Engineer: The target is a ParB/RepB/Spo0J family partition protein from Actinoplanes, possibly a single domain of it.

Target sequence: MSEPVEIRLDRLLFPRPVPAGCDWAVIGLWVTHQRKTSSPVDPPIVVRPEGDYYRIVDGRHRTIAGHLAGRDAIAAIVEPNDE

Starting antibody Fv, numbered sequentially along each chain: VH: DVQLQESGPSLVKPSQTLSLTCSVTGDSISRSDWSWIRKFPGNRLEYMGYVSSSGSTQYNPSLKSRISITRDTSKNQYYLDLNSVTTEDTATYYCANDPYGYWGQGTLVTVSA VL: DIVLTQSPATLSVTPGNSVSLSCRASQSVFFFLHWYQQKSHESPRLLIKFAKQLLSGIPSRFSGSGSGTDFTLSINSVETEDFGMYFCQQEINDQLTFGGGTKLEIK

Structure prediction before any mutation:
Amino acid sequence: MSEPVEIRLDRLLFPRPVPAGCDWAVIGLWVTHQRKTSSPVDPPIVVRPEGDYYRIVDGRHRTIAGHLAGRDAIAAIVEPNDE
Amino acid sequence: DVQLQESGPSLVKPSQTLSLTCSVTGDSISRSDWSWIRKFPGNRLEYMGYVSSSGSTQYNPSLKSRISITRDTSKNQYYLDLNSVTTEDTATYYCANDPYGYWGQGTLVTVSA
Amino acid sequence: DIVLTQSPATLSVTPGNSVSLSCRASQSVFFFLHWYQQKSHESPRLLIKFAKQLLSGIPSRFSGSGSGTDFTLSINSVETEDFGMYFCQQEINDQLTFGGGTKLEIK
Repeated sequence: MSEPVEIRLDRLLFPRPVPAGCDWAVIGLWVTHQRKTSSPVDPPIVVRPEGDYYRIVDGRHRTIAGHLAGRDAIAAIVEPNDE
Repeated sequence: DVQLQESGPSLVKPSQTLSLTCSVTGDSISRSDWSWIRKFPGNRLEYMGYVSSSGSTQYNPSLKSRISITRDTSKNQYYLDLNSVTTEDTATYYCANDPYGYWGQGTLVTVSA
Repeated sequence: DIVLTQSPATLSVTPGNSVSLSCRASQSVFFFLHWYQQKSHESPRLLIKFAKQLLSGIPSRFSGSGSGTDFTLSINSVETEDFGMYFCQQEINDQLTFGGGTKLEIK
């Protein structure tokens, strides 16, 4: 894989439906962590390119928490699309 | 550079099936969600449904008995079929790449005897 | 079903003044609330994603605020090109719905 990159939150597509399957206690822990530091999220989320956007493969909780913590972007590993 | 273009009839008679095509350029429809949305006279917008990257569909429950959204990835097109139309289906129909992105210019379809 | 209620239905403003448009959801949509502008004879244009995130290319006089059930679109120093319809839209549980719209018109 590649090095993490910062991806704008408004370029991320959530798996549908939202917010189904979310654990709000886990999200709360990530909000606390993300408010405490400006460091890139670790581990980075995993995404795949989809047009001008990126589809979240892994990292729904970290991404929701990033929104709630007021971040503009999140660290992500970009996986290639299946061929 | 994604562009969407609606095409199809502008006039459909009651009880017939309204059929529209969305032609997409600049990206493959095999990825992402591809939607149909309509705007009624009086500026009310209604989300009709979408076809996903896997080819699965989700429909507005109010339309579920009458709507079909399909796609042809070899032509990079996706389609709307709305059965048993009435004058209340008169609207401007848009194809769109999900609410995050790109919309077609819209096509007015009038349902009239 | 989640109902989005926009108010006011019509807002008359003199260019140069600032306005706020309200969108209220019948149940929480968290931050999954988006704002669109639609001018006459044009397609809707996405302005703001996720309640607060201004899309690239959208003038900075536009801003969004709110979460849960109460959301606001603000336009600082309205310009003549801003007149038209504004819609909020939510996407919770694949039940995507639009608000009824606010018409922004010249006073």

Analyst: All structures and outcomes here are computed predictions, and none is a measurement.

Engineer: Which direction does predicted binding move with heavy-chain D33->I?

Analyst: Downward. In the starting design, our baseline, this CDR-H1 aspartate forms a salt bridge with the target's R16. Isoleucine rests against that arginine but cannot pair with its charge, which may explain the drop. A new hydrogen bond from light-chain N93 to the backbone of target A20 does not make up the difference.

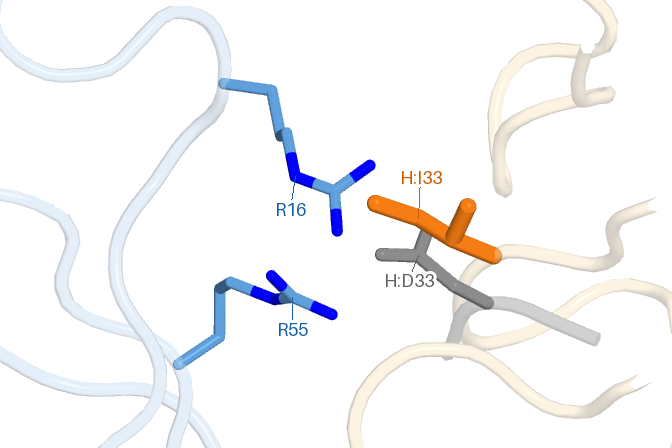
Heavy-chain D33->I beside target R16 and R55, with the old side chain gray, the new one orange and target residues blue. The close-ups each come from a single predicted structure, whose polar contacts are dashed; the discussion ignores those that don't recur across predictions.

Engineer: Compare the variant carrying light-chain K49->E and F50->I with the baseline: which is predicted to bind more tightly?

Analyst: The baseline, by a wide margin. Framework K49 only grazes the target's D10, while F50 in CDR-L2 lies against target F14 and H67. The variant has no reliable modelled pose. An acid near D10 and the loss of an aromatic face could each hurt, but their effects cannot be separated.

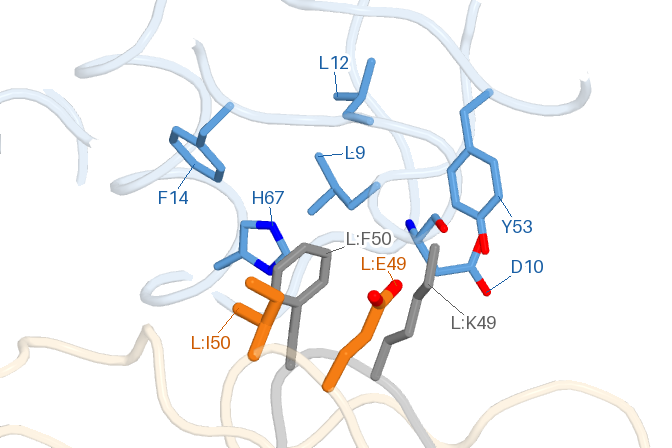
Light-chain K49->E and F50->I with target D10, F14 and H67.

Engineer: What does heavy-chain S32->K do to affinity?

Analyst: It lowers the predicted affinity. This CDR-H1 serine sits against the target's E50 and hydrogen-bonds to it. Lysine might seem a natural partner for a glutamate, yet its variant cannot be placed with confidence. A long side chain may not fit where a small hydroxyl does.

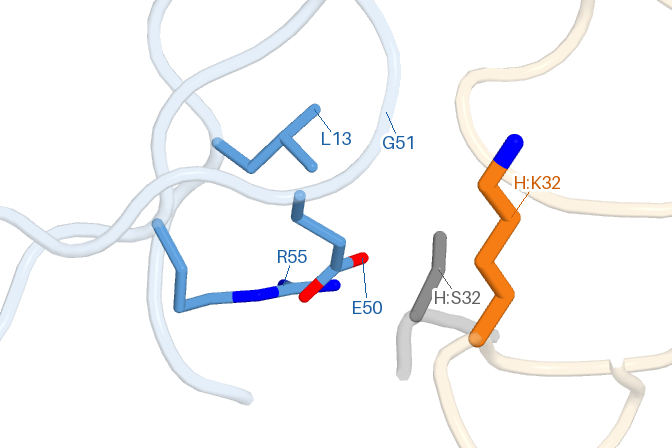
Heavy-chain S32->K near target E50 and R55.

Engineer: Does heavy-chain R31->E reduce how well the binder holds on?

Analyst: Yes, the predicted hold is reduced. R31, also in CDR-H1, only brushes the target's E50 and N81, and with glutamate the pose becomes uncertain. Charge acts beyond direct contact, so losing a positive side chain near an acidic residue is a plausible cause.

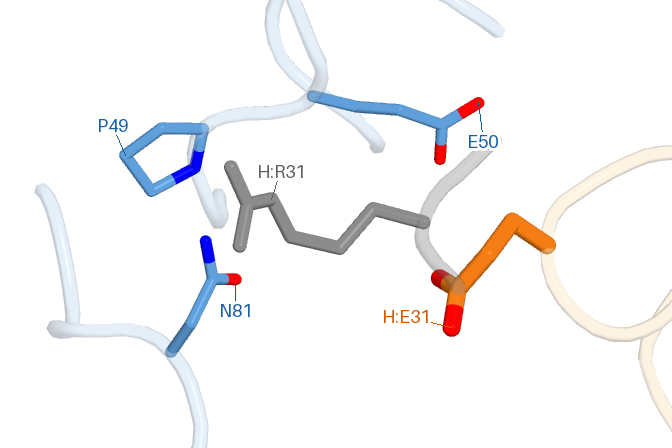
Heavy-chain R31->E near target E50 and N81.

Engineer: Will light-chain F32->I together with S56->W let the binder engage more strongly?

Analyst: No, far less strongly, according to the prediction. F32 in CDR-L1 nestles against the target's hydrophobic F14, V18 and I64, whereas S56 in CDR-L2 hardly reaches target R11. No dependable pose emerges for the pair. Isoleucine may fill the hydrophobic patch poorly, or tryptophan may crowd the edge, and neither swap is tested alone.

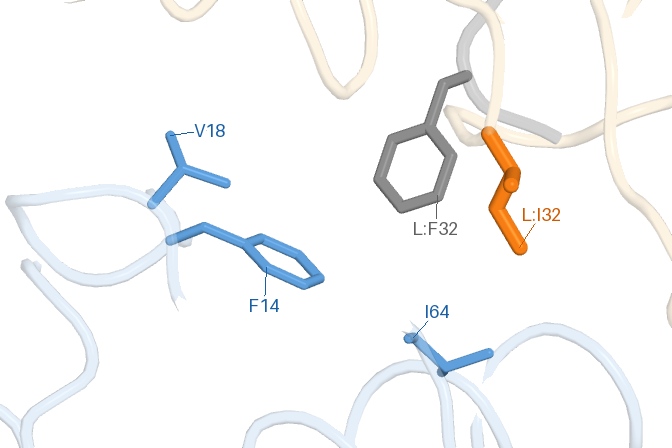
Light-chain F32->I with target F14, V18 and I64.

Engineer: Which way does binding go with light-chain F31->Y?

Analyst: Downward, in the prediction. This CDR-L1 phenylalanine lies against the target's F14, I64, H67 and L68. Tyrosine keeps the helical residues I64, H67 and L68 but loses F14, while light-chain Q53 gains a hydrogen bond to target H67. The added hydroxyl may shift the ring within a largely nonpolar site.

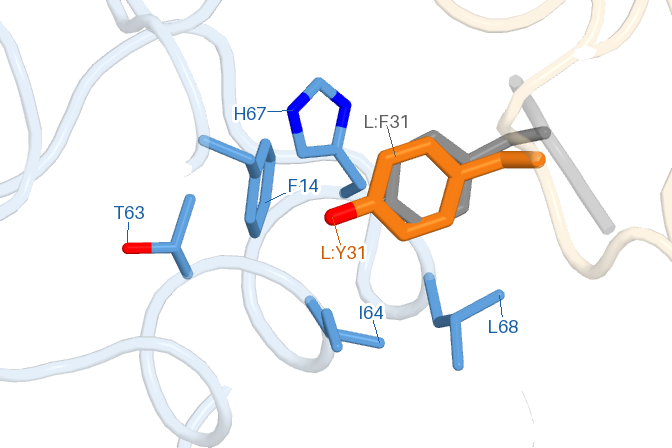
Light-chain F31->Y among target F14, I64, H67 and L68.

Engineer: Which binds more tightly, the baseline or a variant with heavy-chain D33->R and light-chain L96->I?

Analyst: The baseline is predicted to be far tighter. Heavy-chain D33 pairs with the target's R16, which L96 in CDR-L3 only skims. The variant yields no trustworthy pose. Putting one arginine opposite another is the likelier problem, although the swaps come together and the blame is unproven.

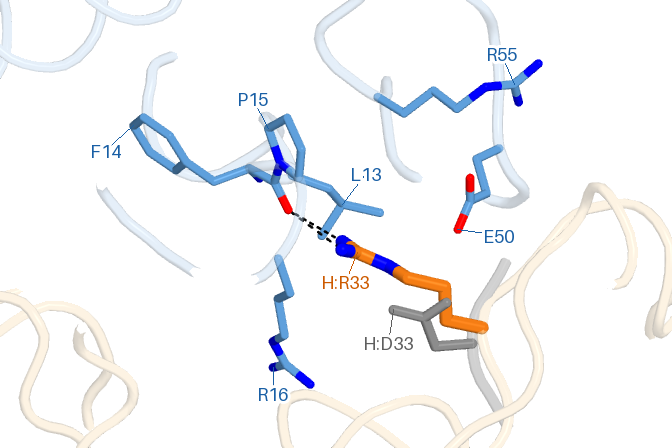
Heavy-chain D33->R near target R16, E50 and R55.

Engineer: How does light-chain N93->I affect affinity?

Analyst: Predicted affinity falls sharply. N93 in CDR-L3 makes a backbone-to-backbone hydrogen bond with the target's V18, and the isoleucine variant has no clear pose. Isoleucine has the same backbone groups, so the contact alone does not explain this. Its branched side chain may disfavor the loop shape that presents them.

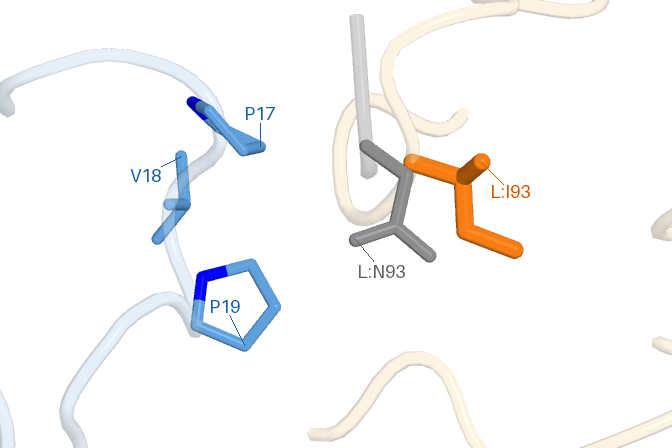
Light-chain N93->I beside target P17, V18 and P19.

Engineer: Does heavy-chain Y100->F weaken the hold?

Analyst: Yes, the modelled hold is much weaker. Y100 in CDR-H3 leans on the target's L13 and Y53. Phenylalanine keeps the ring, yet the complex is no longer predicted with confidence. That points to a role for the hydroxyl, though the baseline's contacts do not reveal one.

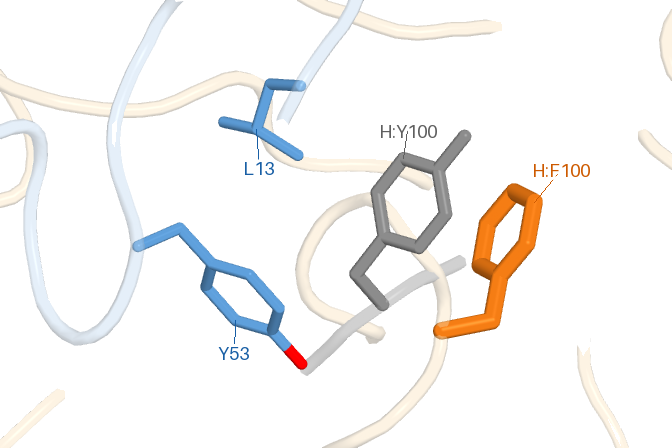
Heavy-chain Y100->F with target L13 and Y53.

Engineer: Will light-chain D94->N make the binder engage more strongly?

Analyst: No, it is predicted to engage about as strongly. This CDR-L3 position rests on the target's P17 with either side chain. The two have nearly the same shape, and the charge appears to matter little against proline. The baseline keeps aspartate.

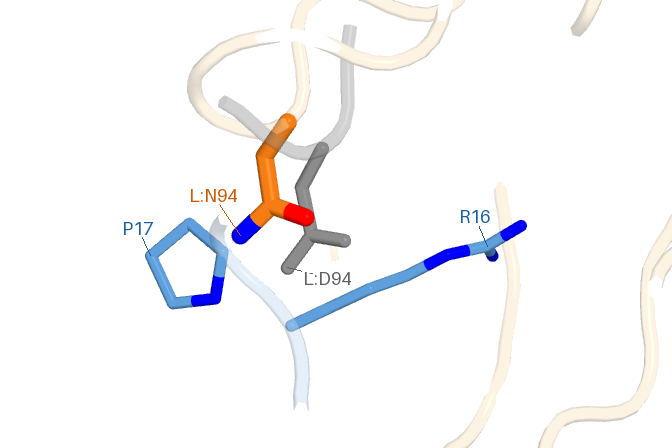
Light-chain D94->N beside target R16 and P17.

Engineer: In which direction does heavy-chain Y100->Q move binding?

Analyst: Steeply downward, as computed. Glutamine can form hydrogen bonds but offers no ring to the target's L13 and Y53, and its pose is unresolved. Taken with the phenylalanine variant, this suggests the position needs both tyrosine's ring and its hydroxyl.

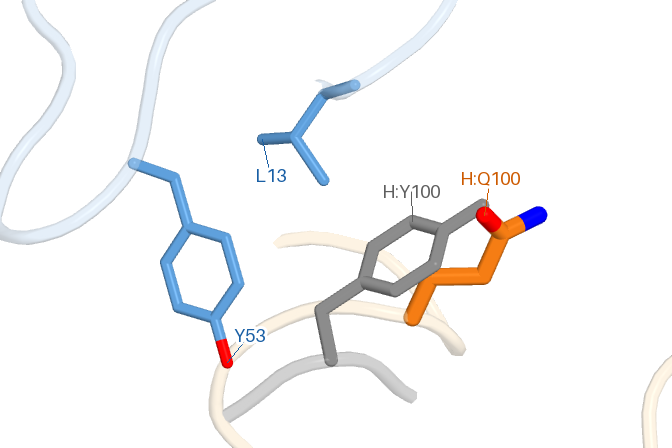
Heavy-chain Y100->Q with target L13 and Y53.

Engineer: Compare heavy-chain R31->G with the baseline: which is tighter?

Analyst: The baseline, by prediction. Glycine stays just within reach of the target's E50 but gives up arginine's faint contact with target N81. Since glutamate also does worse here, arginine itself probably contributes, perhaps through its positive charge.

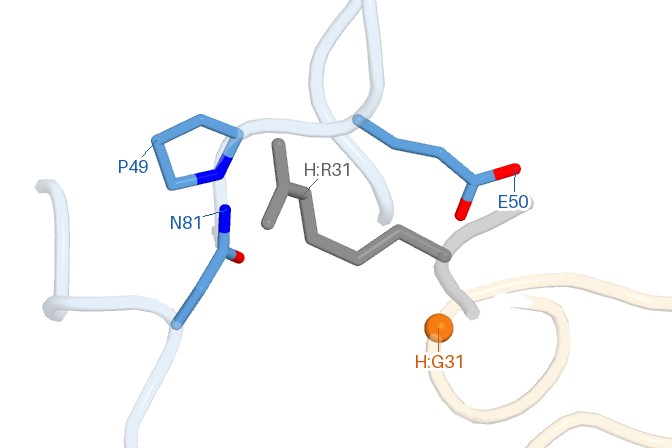
Heavy-chain R31->G near target E50 and N81.

Engineer: What does heavy-chain P99->Q do to affinity?

Analyst: It greatly raises the predicted affinity. Proline at this CDR-H3 position scarcely meets the target's R16. Glutamine lies along R16 and hydrogen-bonds to target R55 and the backbone of target F14. Its amide can both donate and accept hydrogen bonds, which proline's side chain cannot, and that probably drives the gain.

Heavy-chain R31 also settles against target N81. Heavy-chain D33 loses its salt bridge to R16, so that bridge is evidently dispensable in this setting. This variant becomes the baseline.

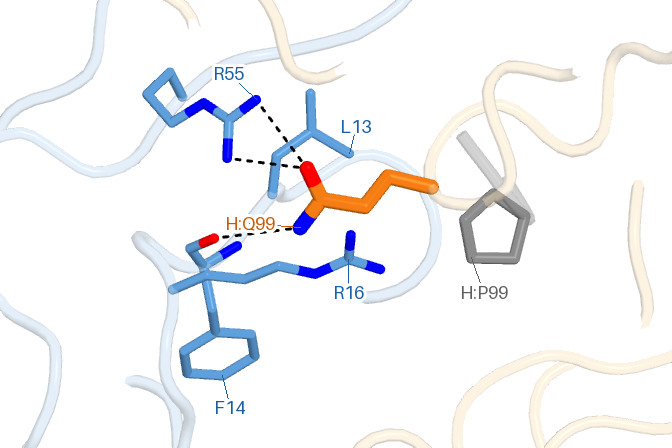
Heavy-chain P99->Q among target F14, R16 and R55.

Engineer: Do heavy-chain Y102->K and light-chain L96->I together reduce the hold?

Analyst: No, the predicted hold becomes firmer. Y102 in CDR-H3 hydrogen-bonds to the target's D52, whereas lysine makes no lasting target contact. Light-chain position 96 only grazes target R16 before and after. The contacts do not explain the gain. Longer-range attraction between lysine and D52 is possible, but neither swap can be credited alone. Both enter the baseline.

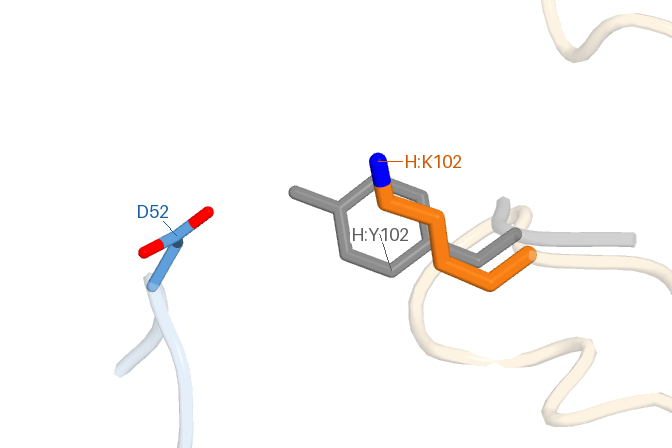
Heavy-chain Y102->K near target D52.

Engineer: Will light-chain Q53->F let the binder engage more strongly?

Analyst: Yes, it is predicted to. Glutamine at this CDR-L2 position rests only on the target's D10. Phenylalanine keeps that contact and extends to target L9, H67 and D72, so its broad ring probably helps by covering more surface. Light-chain N93 also gains a hydrogen bond to the backbone of target A20. The swap is carried forward.

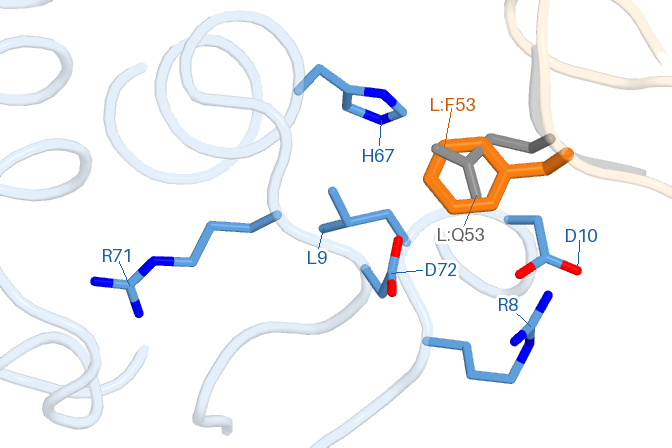
Light-chain Q53->F with target L9, D10, H67 and D72.

Engineer: Which way does binding move with light-chain F53->E?

Analyst: The prediction moves downward. Glutamate still touches the target's D10, but now sets one negative charge beside another and loses target L9, H67 and D72. The bond from light-chain N93 to target A20 disappears too. Repulsion and reduced coverage probably both count, so phenylalanine stays.

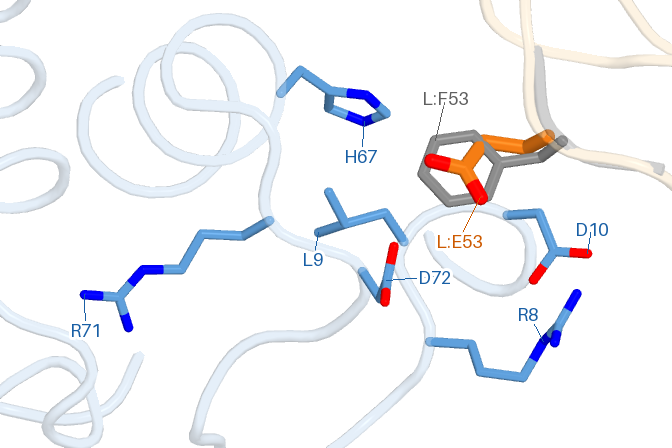
Light-chain F53->E with target L9, D10, H67 and D72.

Engineer: Which binds more tightly, a variant with light-chain F30->W and F31->L, or the baseline?

Analyst: The predictions favor the baseline. In CDR-L1, tryptophan keeps F30's contacts with the target's P19 and W24 and adds target I27 and I64. Leucine, however, retains only target H67, giving up F31's contacts with F14, I64 and L68.

Elsewhere, light-chain F32 regains contact with target I64, heavy-chain D1 no longer sits close to the like charge of target D52, and light-chain N93 loses its bond to target A20. The reduced packing at light-chain position 31 may outweigh the gains, but the swaps are not tested separately.

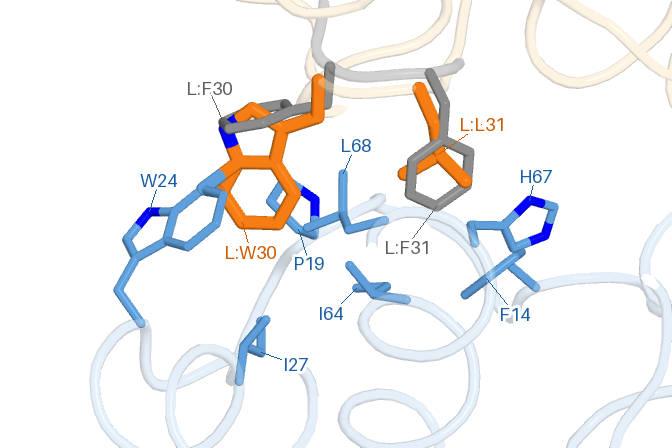
Light-chain F30->W and F31->L with target F14, P19, W24, I27, I64, H67 and L68.

Engineer: What does heavy-chain S30->H do to affinity?

Analyst: Nothing meaningful; predicted affinity holds steady. Serine and histidine alike make only glancing contact with the target's E83, so this CDR-H1 position seems too peripheral for the swap to matter. The baseline keeps serine.

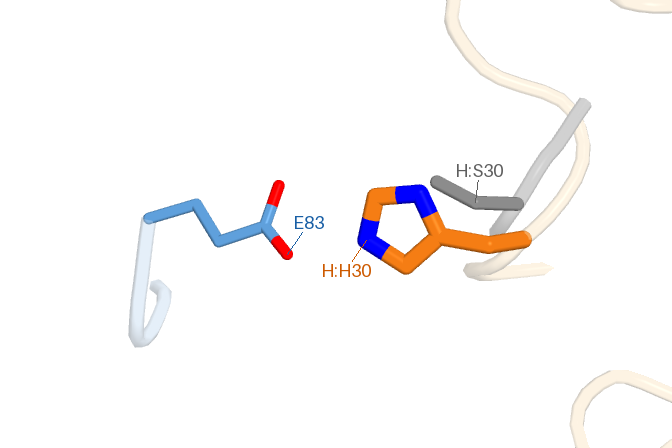
Heavy-chain S30->H near target E83.

Engineer: Which design comes out best overall?

Analyst: The one carrying heavy-chain P99->Q and Y102->K with light-chain Q53->F and L96->I. It is predicted to bind far better than the start, and its interface is modelled with confidence.

Final sequence: VH: DVQLQESGPSLVKPSQTLSLTCSVTGDSISRSDWSWIRKFPGNRLEYMGYVSSSGSTQYNPSLKSRISITRDTSKNQYYLDLNSVTTEDTATYYCANDQYGKWGQGTLVTVSA VL: DIVLTQSPATLSVTPGNSVSLSCRASQSVFFFLHWYQQKSHESPRLLIKFAKFLLSGIPSRFSGSGSGTDFTLSINSVETEDFGMYFCQQEINDQITFGGGTKLEIK

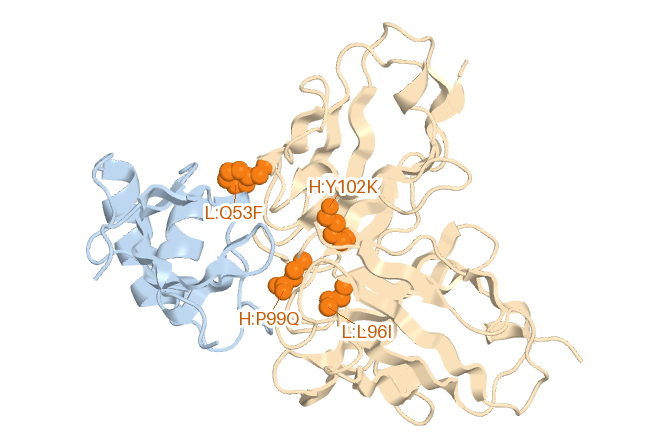
The whole final complex, with the target pale blue, the binder pale orange and side chains that differ from the start as orange spheres.

Engineer: What does this target want from a binder?

Analyst: The predictions favor aromatic rings over its nonpolar surface. Light-chain F30 covers target P19 and W24, while light-chain F31, F32 and F50 gather around target F14 and between them reach V18, I64, H67 and L68. Light-chain F53 extends that cover toward target L9 and D72.

Around target R16, they favor acids and a well-placed amide. Heavy-chain D98 and light-chain E91 form salt bridges with it, and heavy-chain Y50 and Q99 lie against it. Q99, the largest gain, also bonds to target R55 and the F14 backbone.

On the acidic side, they favor small serine at heavy-chain 32 and tyrosine at heavy-chain 100, both hydrogen-bonded to target E50 in the final model, with the tyrosine also resting on target L13 and Y53. Heavy-chain R31 pairs with target E83. Light-chain N93 is worth keeping along the backbone of target V18 and A20, while heavy-chain 30 and light-chain 94 tolerate the swaps tried.

The predictions argue against acids beside target D10 or E50, lysine at heavy-chain 32, isoleucine at heavy-chain 33 or light-chain 93, and even conservative swaps of light-chain F31 or heavy-chain Y100. With less certainty, because those swaps come in pairs, they also discourage a positive charge facing target R16 and aliphatic replacements for the light-chain rings.